# Nanobody mutations against a Nocardia ADP ribosyltransferase domain

The target is an ADP ribosyltransferase domain-containing protein from an unclassified Nocardia.

Target sequence, possibly a single domain: MVMRDNPHVVDADNEDDAFQTTRLADTALTSQDHSLLTSEESGAIRAYAYNYFEQINAALWDGGERSPLVARYIDLIRSGLAKYPLPEPVRVTREAVAADFDIFDEGSADALVEEEIRHRGFMSTCGLAYPPRSIRHRPAVIVDLIVPTGTPALRLGDLATVKEEREVLLIDARSYFISGVDWG

Starting nanobody, numbered sequentially: EVQLQASGGGFVQPGGSLRLSCAASGSTITSNVVGWFRQAPGKEREFVSAIKTRSTTKSYYADSVKGRFTISRDNSKNTVYLQMNSLRAEDTATYYCAPMPTDGFASRYRYWGQGTQVTVSS

Predicted structure:
Amino acid sequence: MVMRDNPHVVDADNEDDAFQTTRLADTALTSQDHSLLTSEESGAIRAYAYNYFEQINAALWDGGERSPLVARYIDLIRSGLAKYPLPEPVRVTREAVAADFDIFDEGSADALVEEEIRHRGFMSTCGLAYPPRSIRHRPAVIVDLIVPTGTPALRLGDLATVKEEREVLLIDARSYFISGVDWG
Amino acid sequence: EVQLQASGGGFVQPGGSLRLSCAASGSTITSNVVGWFRQAPGKEREFVSAIKTRSTTKSYYADSVKGRFTISRDNSKNTVYLQMNSLRAEDTATYYCAPMPTDGFASRYRYWGQGTQVTVSS
């Protein structure tokens, strides 16, 4: 079977209540008070959302030498997000590159079930059930993720470059489990 | 975003071969996955092939090119290649290489470059 554009990465065995009863982050996080951020923290998050995500995340993935500005932005984003530990689990989504998960058919997708994925950078997610899509991700997977209580995460709102994307930014250096795959 | 440039296109007869090159000007390729895409006039841009750049090299192909095209990377030259064999008229297109983002929203990846024209004609 050829990998299709738009497979869902969803817990196929979890047709149950977890994904259906967990609130979408865009709704669940409307009360987050951005005034807790300093102006420097807000500025770093805006810069990340606009165009620094690539430099920042490359530094987090690759290690190595960081410019003073990239190092400063990483510290500020971590400091800002630390002010927003999730009060409950929330559901987020994102479109990802299937090749990054080594997915090229139904069998390779099924092989991910029960694997732990390490995401070294900050993670841009969508607080809605359907994330933004792009040819750049094709062939794509849709990651449907429950983010646990206590995770530093922020609904960007006015900090986002494209407000319609309903971006929810997660702290860097997280791991998550693939509990199921829905090949469709 | 890292800006990649595709080169190496040209005119070739059906059944012929070309090798395309993809390089970052003045920097390293930082994306975990680099992809080749193509666009024929009047058609949507489509995926051709991808390669992981940071880990054990693994390559991915659209069905229409499997067995004919080979993607590869030369880390010493920081360059990704697309070897195109057994070319057909339907492979005629502008070819682009670009990072396939793993961390940010794809809407912020807008650079494609000029691309490189491949024309397969007798």

All structures here are models, and the effects on binding are predicted by scoring their interfaces rather than measured.

## The CDRs near target S124 and D100

The first candidate combines R54S in CDR2 with G104N in CDR3, and predicted binding is essentially unchanged. S54 gives up the arginine's contact with target W61. N104 rests against target F53 and hydrogen-bonds to S124, both of which glycine only grazed. The gain and loss may cancel, and the starting design remains the reference.

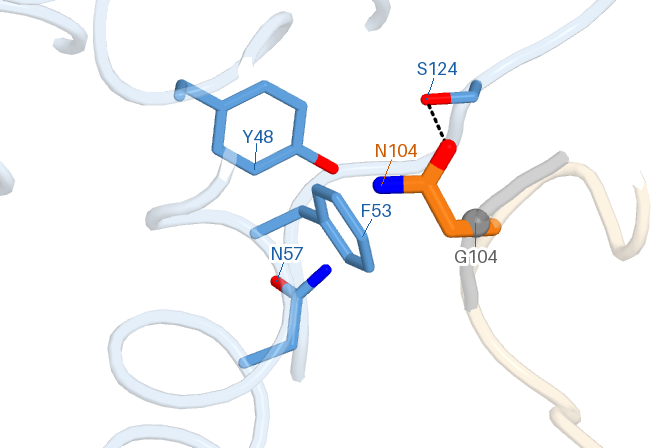
G104N beside target Y48, F53, N57 and S124, with the old side chain in gray, the new one in orange and target residues in blue. In every panel, a dashed line is a polar contact in that particular model; only those that persist from model to model count as bonds in the text.

T102N, in CDR3, also scores level with the reference and is not kept. Asparagine preserves the backbone hydrogen bond to target R94 but loses threonine's packing against target D100, apparently at little cost.

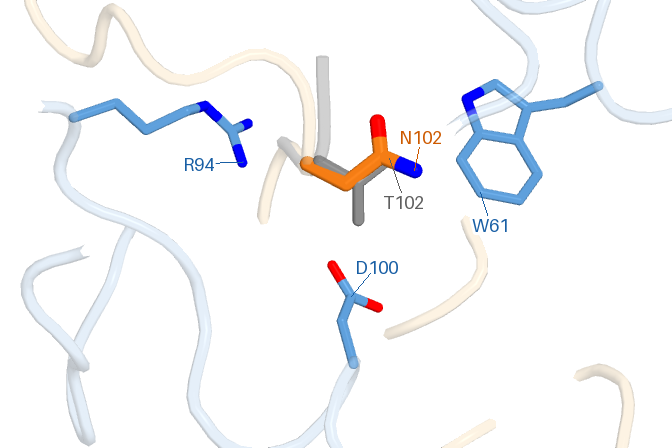
T102N with target W61, R94 and D100.

With V33I in CDR1 and P101A in CDR3, predicted binding is improved. The larger I33 touches target A99 and D100, where valine touched V97 and A99. A101 trades proline's contacts with target H137 for a backbone-to-backbone hydrogen bond with R136, plausibly because alanine has the amide NH that proline lacks. Binder R108 loses its salt bridges to target E165 and E167. Neither mutation can be credited alone, and the pair becomes the reference.

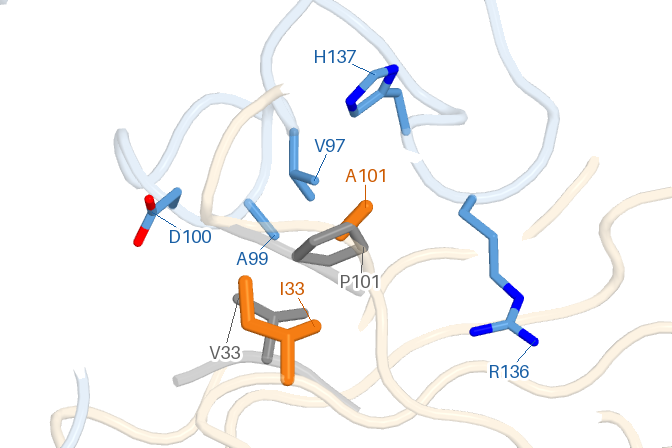
P101A and V33I with target V97, A99, D100, R136 and H137.

F105L, in CDR3, makes no appreciable difference to predicted affinity. Phenylalanine lies against target S124, T125, C126, P132, E165 and E167. Leucine reaches all but C126 and P132, and binder A106 takes over the P132 contact. A smaller hydrophobic side chain seems adequate here, but the reference keeps F105.

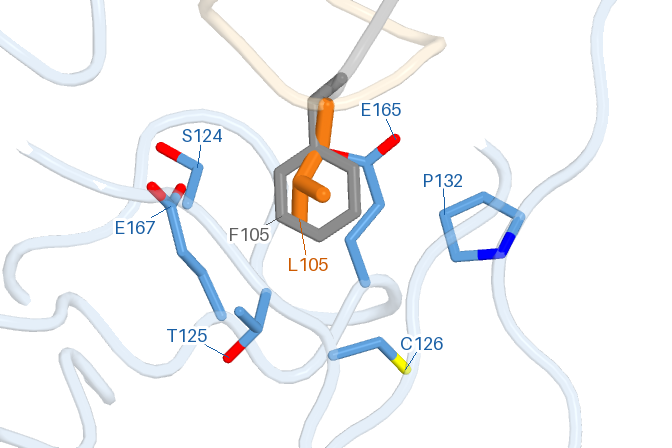
F105L among target S124, T125, C126, P132, E165 and E167.

Pairing I33R with F105L is computed to be unfavorable. The nanobody docks differently: R33 leaves target A99 and D100 for A111 and a salt bridge with E115, while L105 moves to target W61. Since F105L alone is tolerated, suspicion falls on the long, charged arginine, and the pair is dropped.

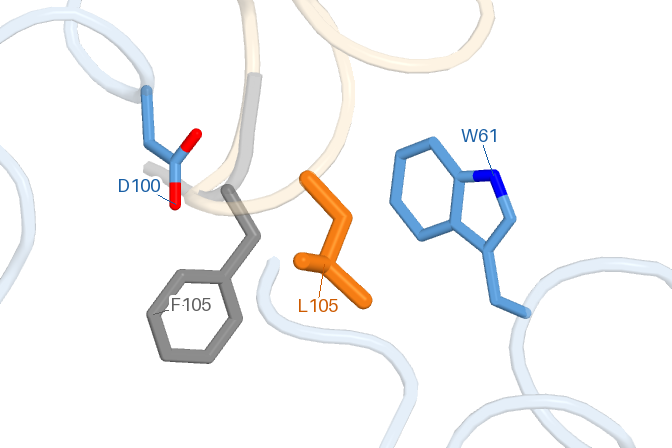
F105L near target W61 and D100, with the old binder laid onto the new pose.

## Contacts around target F53, R136 and F104

R54T together with Y111D scores below the reference. R54 only brushes target D62, and threonine finds no lasting partner. At the end of CDR3, D111 loses the tyrosine's backbone hydrogen bond to target R136 and forms no salt bridge in return. That loss is the likelier cause, given how little R54 does, and neither mutation is retained.

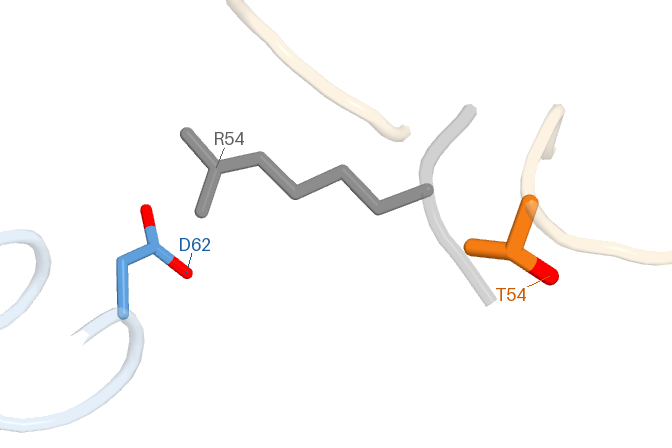
R54T next to target D62.

Predicted affinity is lower for I33R combined with R108I in CDR3. The binding mode shifts, again placing R33 against target A111 and E115. R108 had been lying along target Y50, F53 and T161, whereas I108 merely grazes target D100. Both R33 candidates relocate, which suggests that arginine fits poorly at position 33. The reference stands.

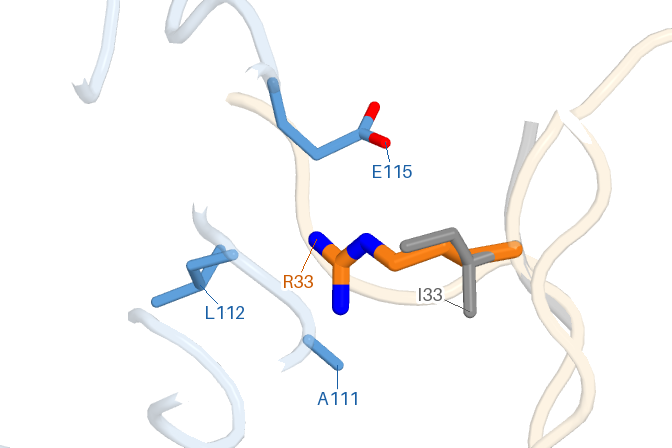
I33R near target A111, L112 and E115, with the old binder laid onto the new pose.

For R108I with its CDR3 neighbor Y109A, predicted binding is sharply reduced. I108 keeps target F53 and gains a backbone hydrogen bond to R136, but no longer reaches Y50 or T161. Alanine removes the ring that covered target F53, E54 and R136, and binder A101 loses its hold on R136 too. Shortening both side chains probably leaves too much of this surface uncovered, and the candidate is discarded.

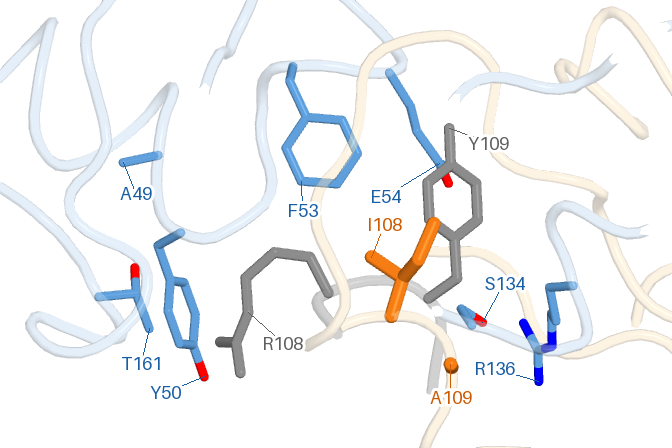
R108I and Y109A with target A49, Y50, F53, E54, S134, R136 and T161.

The single CDR2 mutation K58R is computed to be favorable. Lysine only skims target D102 and F104, while arginine settles against F104. Its flat guanidinium group is well suited to an aromatic ring, which may explain the gain. Binder M100 and Y109 also add contacts with target R136, although binder N32 loses its hydrogen bond to target D100. R58 joins the reference.

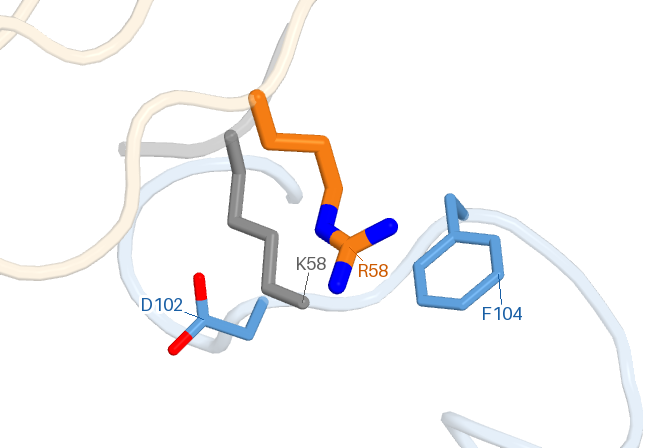
K58R beside target D102 and F104.

## CDR3 along target E54 and D100

T102Y plus Y109N scores far below the reference and is set aside. The bulky Y102 leaves target D100 for E54 and A58. N109 keeps its contacts with target R136 but loses F53, and binder M100 comes away from target H137 and R138. Crowding at 102, loss of the ring at 109, or both could be responsible.

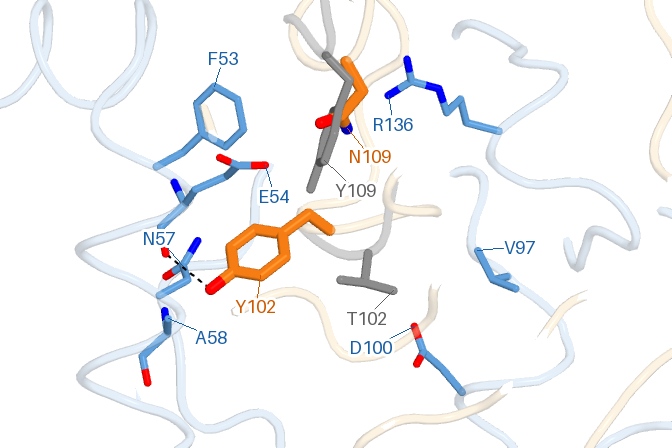
T102Y and Y109N with target F53, E54, N57, A58, V97, D100 and R136.

Predicted binding is reduced when R108M and Y109M are made together. M108 still lies along target Y50, F53 and T161, but cannot make the hydrogen bond to the A49 backbone or the E165 salt bridge that arginine makes in this reference. M109 holds target F53 but lets go of R136. Hydrophobic length alone seems insufficient for this pair, so R108 and Y109 stay.

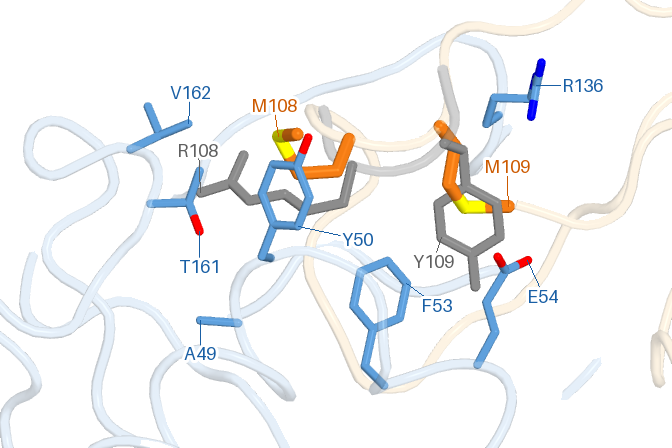
R108M and Y109M with target A49, Y50, F53, E54, R136, T161 and V162.

Combining R54S and T102S gives a higher predicted affinity. Neither residue at binder position 54 has a persistent partner. At 102, threonine's packing against target D100 becomes a hydrogen bond from serine, whose small hydroxyl side chain suits a carboxylate. That bond is the visible gain, though T102S is not tested alone. Both mutations enter the reference.

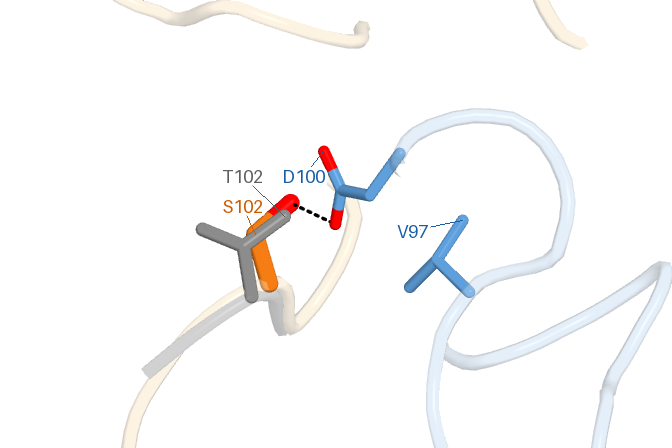
T102S beside target V97 and D100.

## CDR3 at the target's S124 patch and R136 segment

P99N with F105L, both in CDR3, is computed to be strongly unfavorable. The nanobody reorients, N99 lacks proline's backbone hydrogen bond to target R136, and L105 leaves the S124 patch for target W61 and D100. Leucine was tolerated in an earlier reference, so the rigid P99 may be what holds the loop in shape. Neither change is kept.

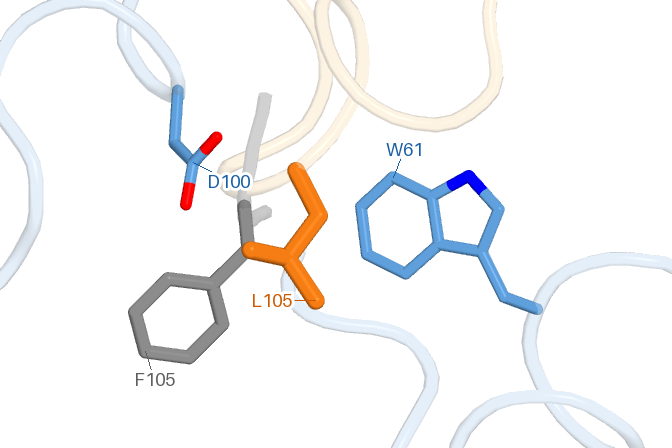
F105L near target W61 and D100, with the old binder laid onto the new pose.

A candidate carrying R58K and F105Y scores below the reference, which stays in place. In an altered binding mode, K58 has lost target F104 and Y105 sits against target W61 and H119. The reversion undoes an earlier gain, and tyrosine's hydroxyl may also fit poorly in the site phenylalanine occupies, but the two effects cannot be separated.

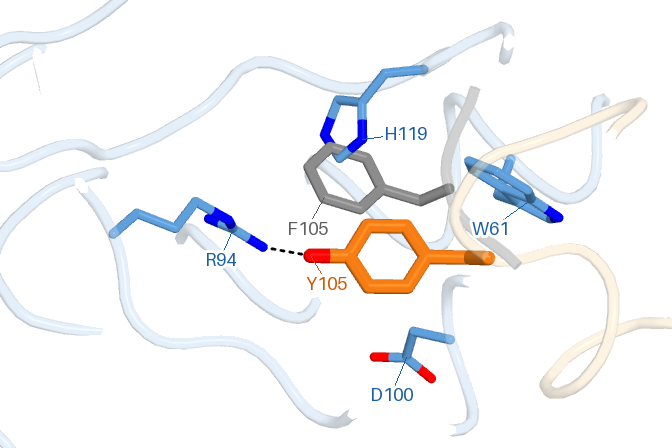
F105Y near target W61, R94, D100 and H119, with the old binder laid onto the new pose.

Predicted affinity is much lower with R58T and A101P. The short T58 no longer reaches target F104. P101 loses alanine's backbone hydrogen bonds to target R136 and H137 and only brushes them. Both positions had changed in earlier improvements, so each may contribute, and R58 and A101 remain.

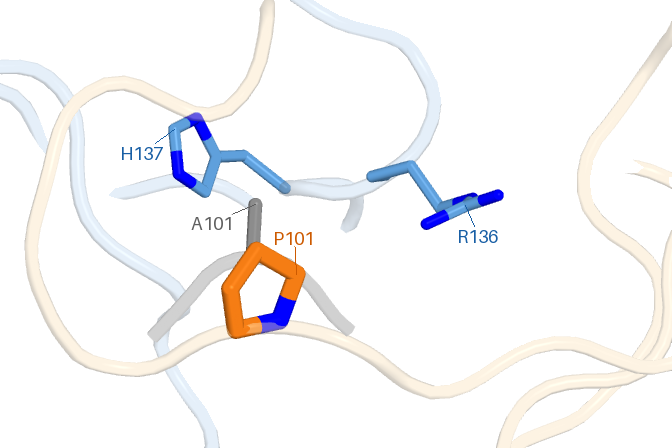
A101P next to target R136 and H137.

Y109W and Y111L together leave predicted binding greatly reduced. The nanobody sits differently, with W109 against target N57, A58 and W61 instead of F53, E54 and R136. L111 loses the backbone bond to R136 and finds no replacement. Tryptophan may be too large for the tyrosine's site, though it is not tested separately. Both tyrosines stay.

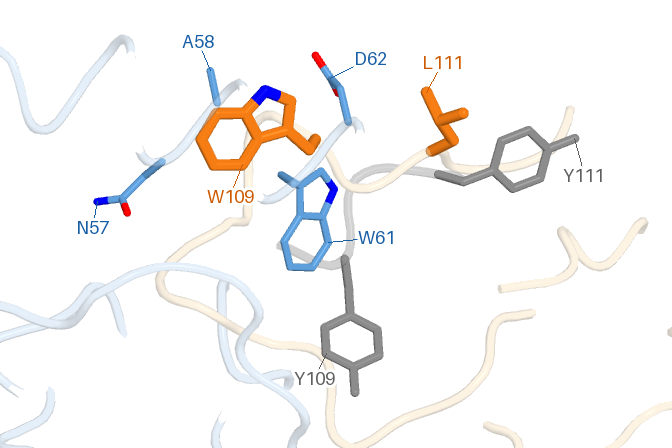
Y109W and Y111L near target N57, A58, W61 and D62, with the old binder laid onto the new pose.

S107N with R110Y, also in CDR3, scores far below the reference and is dropped. N107 exchanges serine's hydrogen bond to target E165 for one to S134 and leans on R136. Y110 also contacts R136, whereas arginine only grazed target Y50. Meanwhile binder D103 and R108 both lose target F53, so the new contacts may pull the loop out of position.

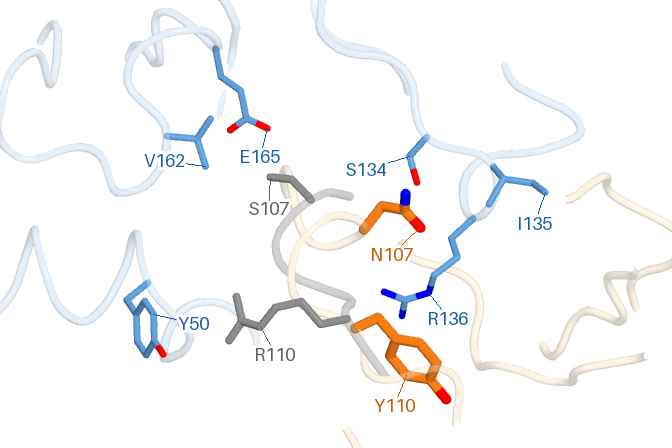
S107N and R110Y with target Y50, S134, I135, R136, V162 and E165.

The CDR3 pair M100F and F105N is computed to be highly unfavorable and is not adopted. Methionine had spanned target V97, R136, H137 and R138, but in the new docking arrangement F100 lies against target D102, S108, A111 and L112. N105 leaves the S124 patch for target W61 and a backbone bond with D100. A rigid ring at 100 and a small polar residue at 105 plausibly disrupt two anchors at once.

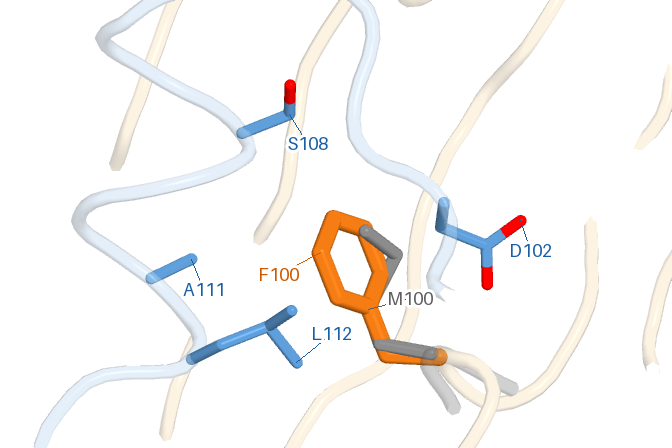
M100F near target D102, S108, A111 and L112, with the old binder laid onto the new pose.

## The interface as a whole

The best design carries V33I, R54S, K58R, P101A and T102S. It scores far above the starting nanobody, and its interface is predicted with confidence.

Final sequence: EVQLQASGGGFVQPGGSLRLSCAASGSTITSNIVGWFRQAPGKEREFVSAIKTSSTTRSYYADSVKGRFTISRDNSKNTVYLQMNSLRAEDTATYYCAPMASDGFASRYRYWGQGTQVTVSS

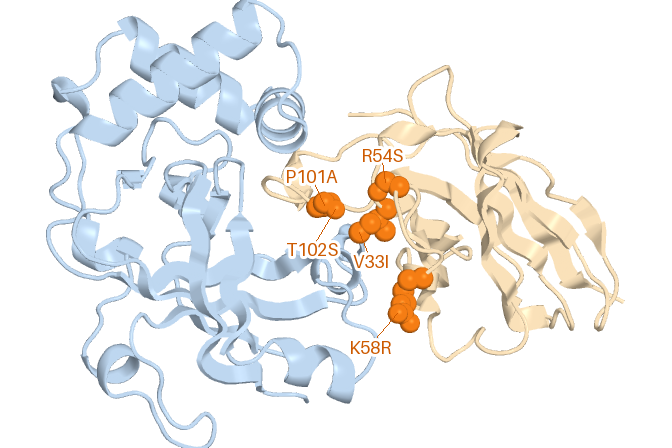
The final complex, with the target in pale blue, the binder in pale orange and side chains that differ from the start as orange spheres.

The predictions favor a binder that surrounds target R136 and its neighbors. In CDR3, that means backbone hydrogen bonds from P99, A101 and Y111, a flexible M100 and an aromatic Y109 that also covers target F53. Framework residues F37, R45, F47 and W112, none of them varied, add packing along target I135 to P139.

The target's S124 patch appears to suit a hydrophobic residue at binder position 105, either phenylalanine or leucine, with S107 bonding to target E165 and a long R108 lying along target Y50 and F53. Near target A99 and D100, the models favor a branched hydrophobic residue at 33 and a small polar one at 102. Against target F104 they favor arginine at 58, the only gain isolated by a single mutation. Binder position 54 seems to need no large side chain.

The changes to avoid, based on combined mutations, are arginine at 33, bulky rings at 100 or 102, polar residues at 105, a return to proline at 101, and replacement of P99, S107, R108, Y109 or Y111. Every candidate that moves the nanobody to another binding mode has lower predicted affinity, even when it makes new contacts there.